Interviewer: The target is a DUF2442 domain-containing protein from Accumulibacter sp.

Target sequence: MDWEVLEARVLEHGRFHVKFADGLEGTVRFAPTAYRGVFAKLRDPEMFRQLYVNGYFVTWPGELDLAPDAMHHFIKESGEWLLQ

Starting nanobody, numbered sequentially along the chain: QVQLVETGGGLVQAGGSLRLSCAASGRPFELLAMAWFRQAPGTEREFVALISPSGSTKYADSVKGRFVISRDNDKNMAYLQMNSLKSEDTAIYYCGATWAAGSPRPRDEDYYQYWGQGTQVTVSS

Folding the sequences together gives this model.
Amino acid sequence: MDWEVLEARVLEHGRFHVKFADGLEGTVRFAPTAYRGVFAKLRDPEMFRQLYVNGYFVTWPGELDLAPDAMHHFIKESGEWLLQ
Amino acid sequence: QVQLVETGGGLVQAGGSLRLSCAASGRPFELLAMAWFRQAPGTEREFVALISPSGSTKYADSVKGRFVISRDNDKNMAYLQMNSLKSEDTAIYYCGATWAAGSPRPRDEDYYQYWGQGTQVTVSS
């Protein structure tokens, strides 16, 4: 069972599509409340669209990784993770 | 959403022990990274301990050997067992949590997305 991220692409500010090694796909969407702590810098659309895949992770510059096991869990459950 | 509530603070004599609890709402708890921070009056919030989803732990040098962080994923709880307490351990203790992973600076408070309201620990000499 692999929550290894294979592909990710930005759909719009605060929203991206992801595909996992096990074939699961879905979206992650950042609620306005999600831009806090280490994720605060992603309120800037230019920063957000710089996401890329690094190993198992969706990553933004500055080594900001989003946990792939959590992302996989919520996408498997409902097709989309509304990160709040 | 993740909501965190700390309990277990109180007044204790130097050399004594306390156990703090952090109850988390939201699922799946086992995939959150959890940490304890503390803040004394007039200071910045400082890192105390963290526990990863896999159970890996790290501690501030000032508490290493005296404090133990743990988690019970069945109960959605994180714990901080504090032994051999000193007056300098007096602070408000905060539980923090995050979905961030990889190589962020997990000792920095900016790493954590969710915080409880805190619980006061007072160590009398």
């Amino acid at each position: 069972m692999d929550w290894e991220v294979l592909e990710a692409r930005v759909l719009e500010h605060g929203r991206f599509h992801v595909k996992f090694a096990d074939g699961l796909e879905g979206t992650v969407r950042f609620a306005p409340t999600a831009y806090r702590g280490v994720f605060a810098k992603l309120r800037d659309p230019e920063m957000f669209r710089q996401l890329y895949v690094n190993g198992y992770f969706v990553t933004w510059p500055g080594e900001l990784d989003l946990a792939p096991d959590a992302m996989h869990h919520f996408i498997k459950e409902s097709g989309e993770w509304l990160l709040q | 959403q993740v909501q965190l509530v700390e309990t277990g603070g109180g007044l204790v004599q130097a050399g004594g022990s306390l156990r703090l609890s952090c109850a988390a709402s939201g699922r799946p708890f086992e995939l959150l990274a959890m940490a304890w921070f503390r803040q004394a009056p007039g200071t910045e919030r400082e890192f105390v301990a963290l526990i990863s989803p896999s159970g890996s732990t790290k501690y501030a040098d000032s508490v290493k050997g005296r404090f133990v962080i743990s988690r019970d994923n069945d109960k959605n709880m994180a714990y901080l067992q504090m032994n051999s307490l000193k007056s300098e351990d007096t602070a408000i203790y905060y539980c923090g949590a995050t979905w961030a992973a990889g190589s962020p600076r997990p000792r920095d408070e900016d790493y954590y997305q969710y915080w409880g309201q805190g619980t006061q620990v007072t160590v009398s000499s």

Designer: Every gain, loss or tie described here is a computed estimate, as is every structure, and none is measured.

Interviewer: The first design is W99K+G102N, in the binder's CDR3. Trp99 packs against target Ala70, Phe74 and Trp81 and forms a backbone hydrogen bond with Ala67, while Gly102 grazes target Asp65. What happens?

Designer: Predicted affinity is far lower, and no reliable pose emerges. Lysine probably suits that hydrophobic patch poorly, though either change could be responsible.

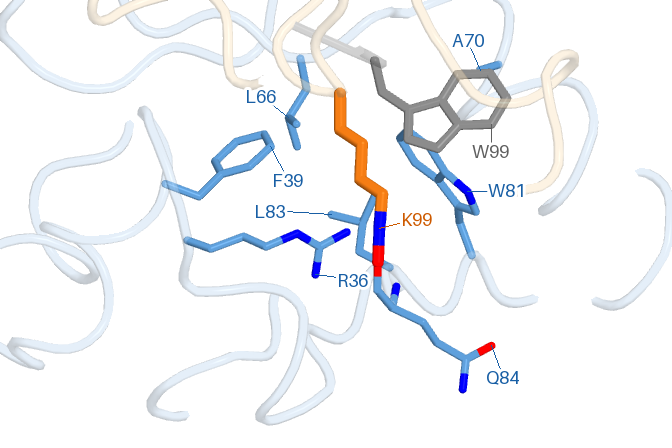
W99K near target Ala70, Trp81 and Leu83, with old side chains gray, new ones orange and target residues blue. Only one of the repeated predictions is pictured each time, with dashes for its possible hydrogen bonds; the text goes by what most predictions agree on, which may be fewer bonds.

Interviewer: What about L31I+G102V+Y114F? Leu31 in CDR1 rests on target Asp69, Ala70 and His73, and Tyr114 in CDR3 on target Arg36 and Gln84.

Designer: It is predicted to bind much worse. Its placement is uncertain, so contacts cannot single out a cause.

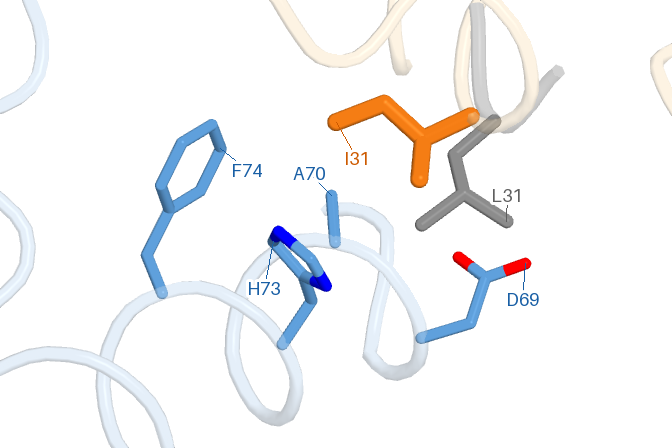
L31I, laid onto the earlier pose, beside target Asp69, Ala70, His73 and Phe74.

Interviewer: And G102L alone, replacing the glycine near target Asp65?

Designer: Predicted affinity is about level, so the template, our best design so far, stays. Leu102 makes no lasting contact. Binder Ala101 trades packing on target Ala67 for Asp65, and binder Tyr111 settles against target Val38. Glycine seems dispensable here.

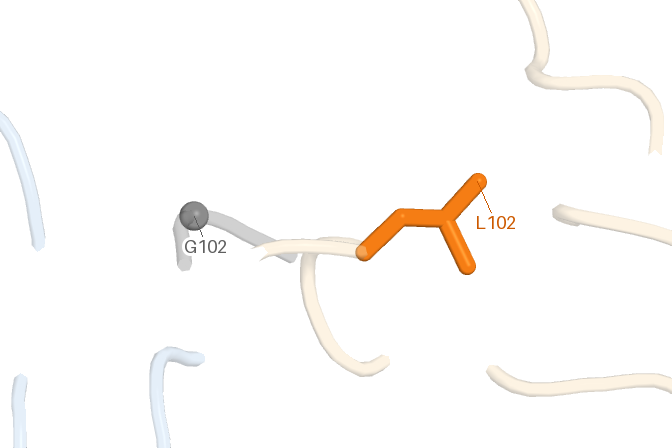
G102L, with the old binder laid onto the new pose and no target residue close enough to draw.

Interviewer: G102R+S103V also changes Ser103, which brushes target Glu63.

Designer: The modelled interface is no better or worse overall. Binder Arg102 and Arg105 form salt bridges with target Asp65 and Glu63 respectively, but Val103 makes no stable contact and binder Ala100 leaves target Phe39. Gains and losses may cancel.

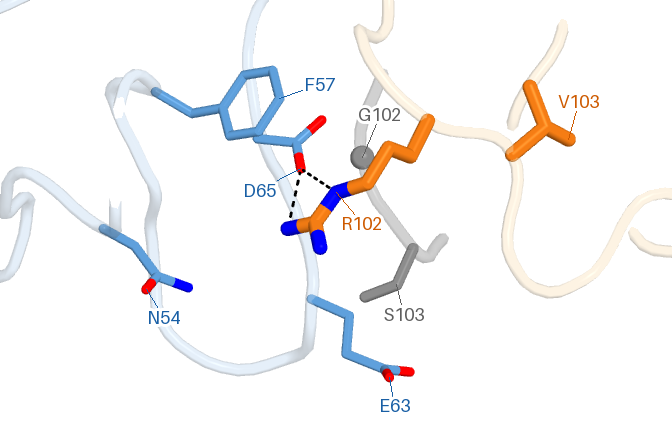
G102R+S103V with target Asn54, Phe57, Glu63 and Asp65.

Interviewer: Y114L replaces the ring lying against target Arg36 and Gln84. How does it fare?

Designer: Predicted affinity falls sharply, with no dependable pose. A flat ring probably supports those long polar side chains better than branched leucine does.

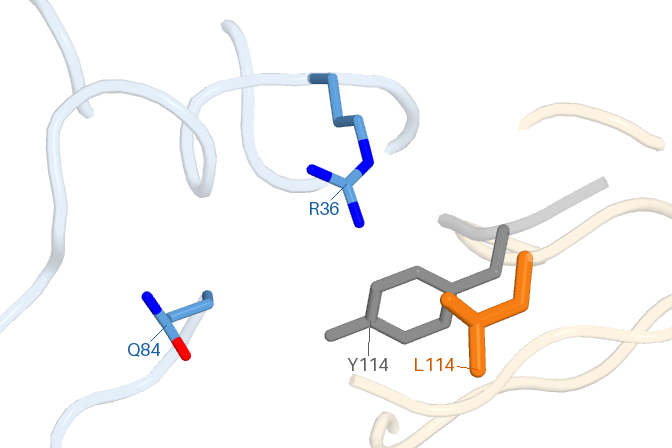
Y114L beside target Arg36 and Gln84.

Interviewer: W99S+G102D+Y112N changes the tryptophan on the hydrophobic patch, the glycine, and Tyr112, which skims target Gly37.

Designer: This design is predicted to bind far worse and has no convincing placement. Serine offers little packing surface, and aspartate might repel target Asp65, but the effects cannot be separated.

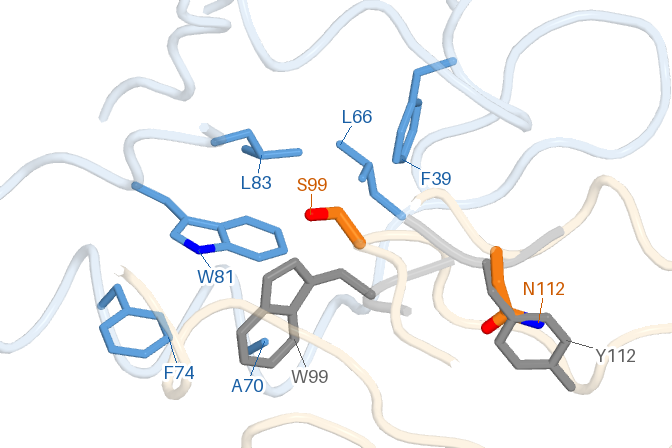
W99S+Y112N with target Phe39, Ala70, Phe74 and Trp81.

Interviewer: In R27H+W99I, position 99 stays hydrophobic, and the CDR1 arginine that pairs with target Glu77 becomes histidine.

Designer: The modelled interface deteriorates badly, leaving no trustworthy pose. Isoleucine may be too small to cover the patch, although the arginine goes too.

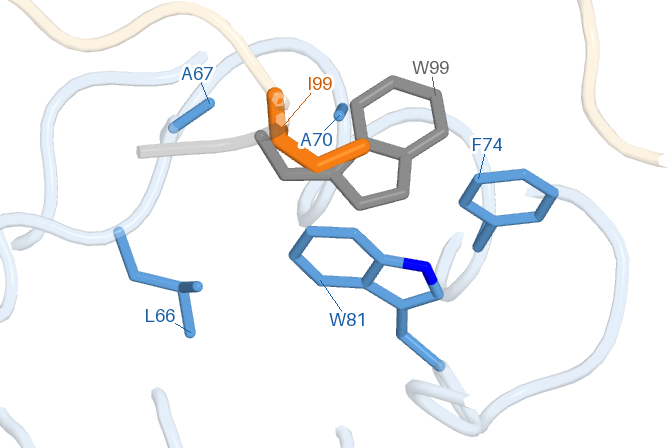
W99I near target Ala67, Ala70, Phe74 and Trp81.

Interviewer: What does P104S do? That CDR3 proline only just reaches target Glu63.

Designer: Predicted affinity is higher, and this becomes the template. Ser104 hydrogen-bonds to Glu63, likely because it supplies a donor that proline lacks.

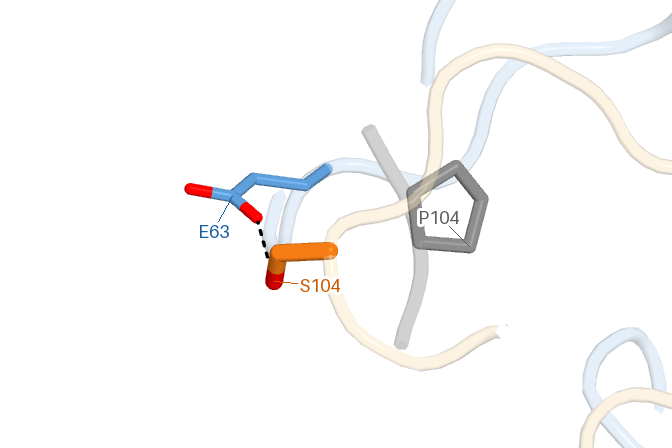
P104S beside target Glu63.

Interviewer: And Y111P, where the tyrosine lightly touches target Val38?

Designer: Predicted affinity is much lower, and the pose becomes unreliable. Proline may distort the loop beside binder Asp110, whose backbone bonds to Val38.

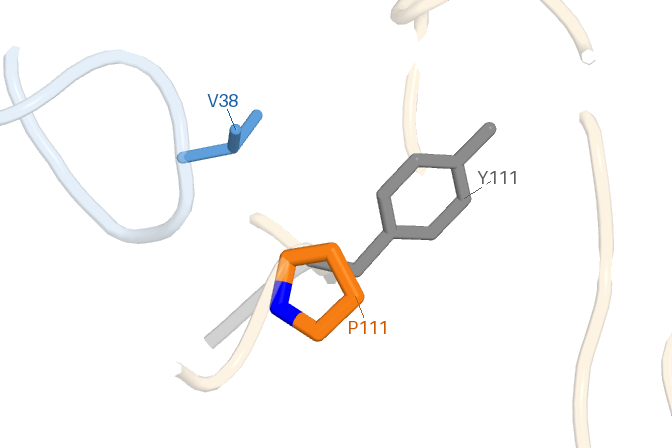
Y111P beside target Val38.

Interviewer: L31Y+Y111F changes that tyrosine and the leucine on target Asp69, Ala70 and His73.

Designer: The pair is predicted to bind better, and both carry forward. Tyr31 covers the same residues, Phe111 still grazes Val38, and binder Trp99 adds packing on target Leu83. A broader ring may suit the helix surface, but neither change is tested alone.

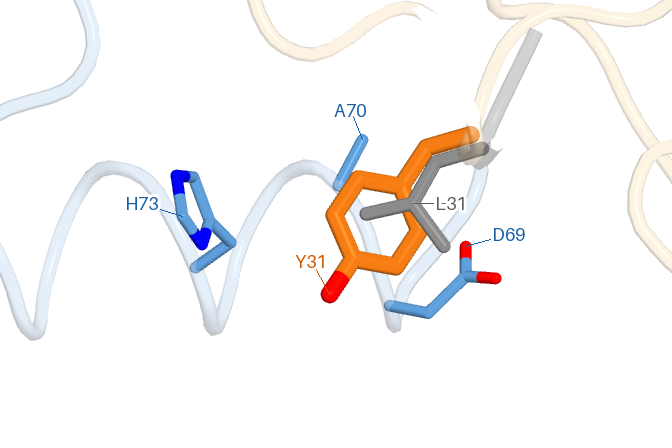
L31Y against target Asp69, Ala70 and His73.

Interviewer: P28G removes a CDR1 proline that packs against target His73 and Phe74. What follows?

Designer: The modelled interface improves, giving a new template. Gly28 hardly touches Phe74, but binder Arg27 recovers the starting design's salt bridge to target Glu77. Perhaps a more flexible loop settles better.

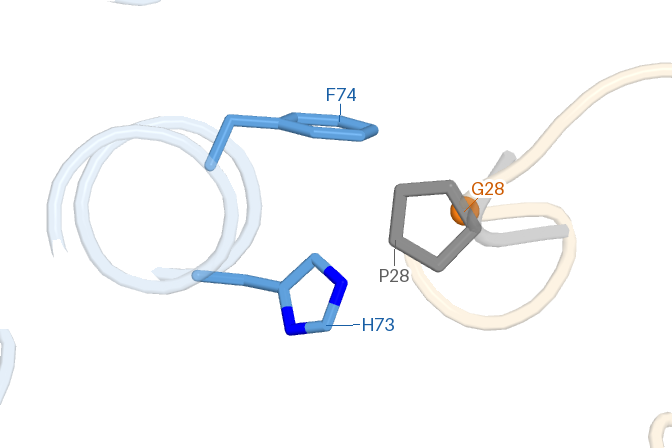
P28G near target His73 and Phe74.

Interviewer: K58E+P106S+D108E changes one CDR2 and two CDR3 residues, none in sustained contact with the target.

Designer: Predicted affinity rises, so all three join the template. The new residues also stay off the target, while binder Ser104 regains its hydrogen bond to target Glu63. The effect is presumably indirect, and contacts don't reveal which change matters.

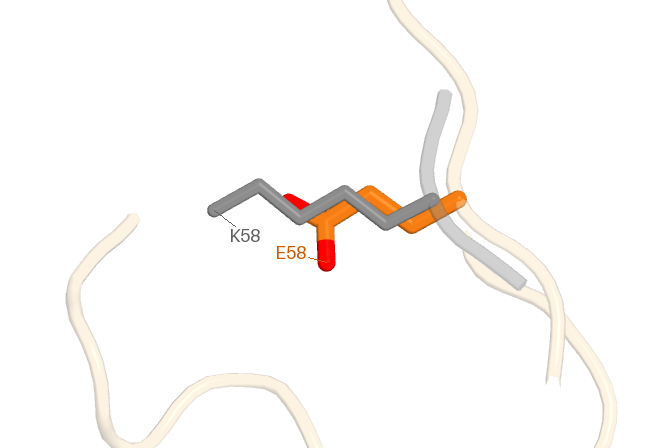
K58E, with no target residue close enough to draw.

Interviewer: How about G28L+Y114E? Gly28 brushes target Phe74, and Tyr114 lies on target Arg36 and Gln84.

Designer: It is predicted to bind far worse. Leu28 packs on target His73 and Phe74, and Glu114 forms a salt bridge with Arg36, yet binder Trp99 loses Phe74. The new contacts may not make up for that loss and the missing tyrosine ring.

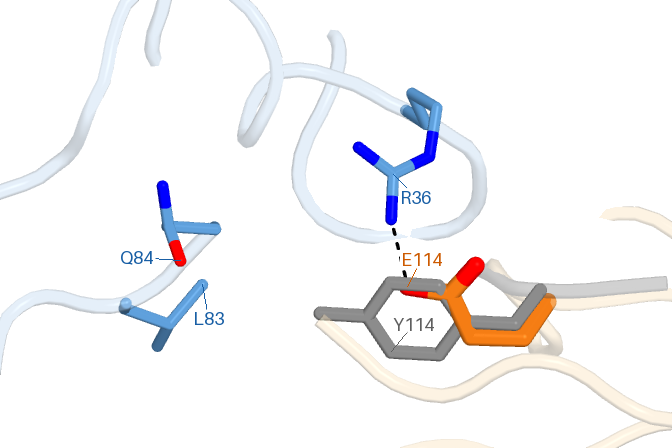
Y114E with target Arg36, Leu83 and Gln84.

Interviewer: R27S replaces the arginine that now packs on target Phe74 and pairs with Glu77.

Designer: Predicted affinity is essentially unchanged, and the template keeps arginine. Ser27 merely grazes Phe74, so the salt bridge appears to add little, perhaps because water competes for those charges.

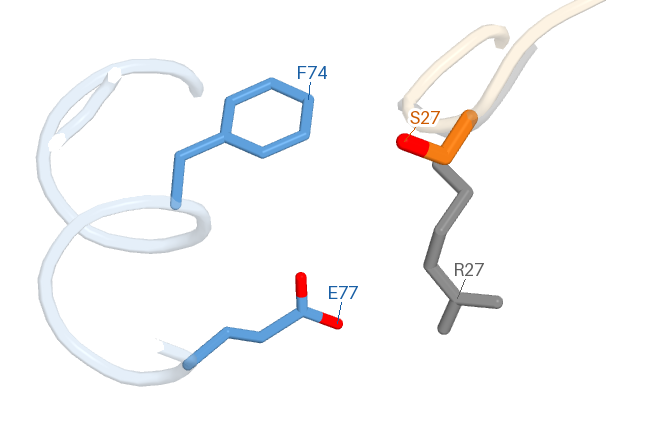
R27S near target Phe74 and Glu77.

Interviewer: And T98Y, at a CDR3 threonine in light contact with target Val38 and Phe39?

Designer: The modelled interface deteriorates greatly. Tyr98 finds no steady partner, binder Trp99 and Ala101 lose their backbone bonds to target Ala67 and Asp65, and binder Ala100 leaves Phe39. The bulky ring probably displaces the loop.

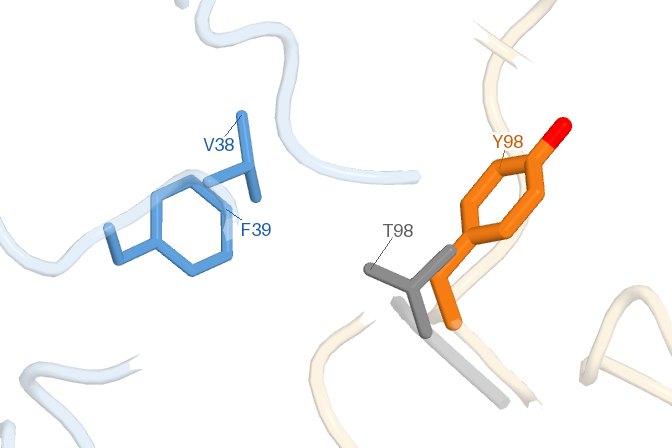
T98Y near target Val38 and Phe39.

Interviewer: Consider R105G+F111T+Y114F. Arg105 skims target Val38 and Gly62, Phe111 now packs on Val38, and Tyr114 rests on target Arg36 and Gln84.

Designer: Predicted affinity is lower, so the template stands. Gly105 loses contact, Thr111 swaps packing for a backbone bond to Val38, and Phe114 keeps both partners. Reduced packing around Val38 may be the cost, though the missing hydroxyl at 114 could matter too.

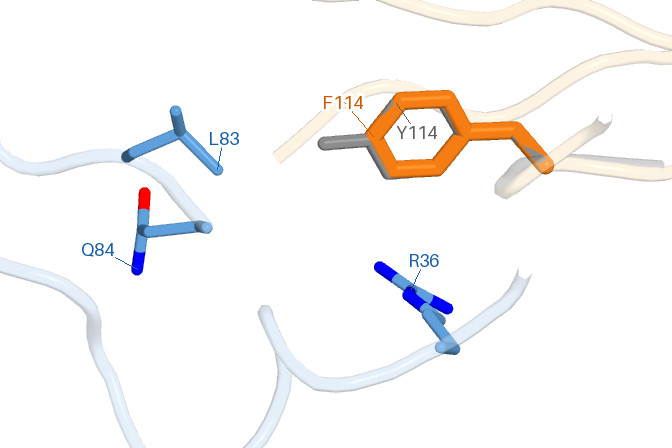
Y114F with target Arg36, Leu83 and Gln84.

Interviewer: Which design is best overall?

Designer: The one carrying P28G+L31Y+K58E+P104S+P106S+D108E+Y111F. It is predicted to bind far better than the start, with a confidently modelled interface.

Its sequence: QVQLVETGGGLVQAGGSLRLSCAASGRGFEYLAMAWFRQAPGTEREFVALISPSGSTEYADSVKGRFVISRDNDKNMAYLQMNSLKSEDTAIYYCGATWAAGSSRSREEDFYQYWGQGTQVTVSS

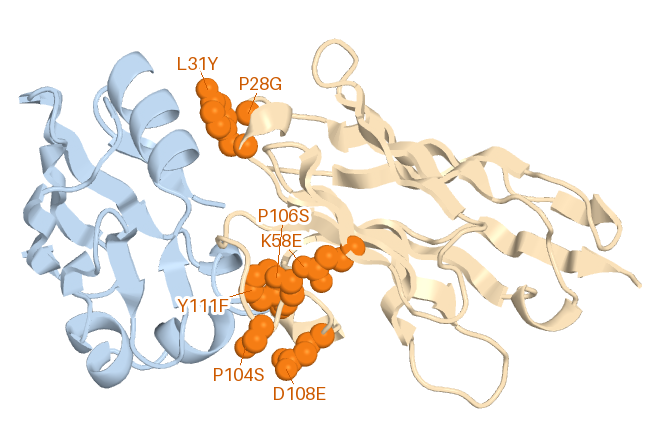
The final complex, with the target pale blue, the binder pale orange and side chains that differ from the start as orange spheres.

Interviewer: What does this target want from a binder?

Designer: The predictions favor tryptophan at binder position 99, covering target Ala70, Phe74, Trp81 and Leu83, and tyrosine at 114 against target Arg36 and Gln84. They favor a CDR3 that keeps its backbone bonds, from 99, 101 and 110 to target Ala67, Asp65 and Val38, with alanines at 100 and 101 against target Phe39 and Phe57.

Around that core, they favor a serine donor at 104 for target Glu63 and glycine at 28. Tyrosine at 31 on the target helix and phenylalanine at 111 on Val38 are supported as a pair. Positions 27 and 102 look tolerant, and salt bridges alone promise little. The predictions argue against a bulky ring at 98, proline at 111 and losing the ring at 114. Every design without Trp99 also fares far worse, though each carries other changes.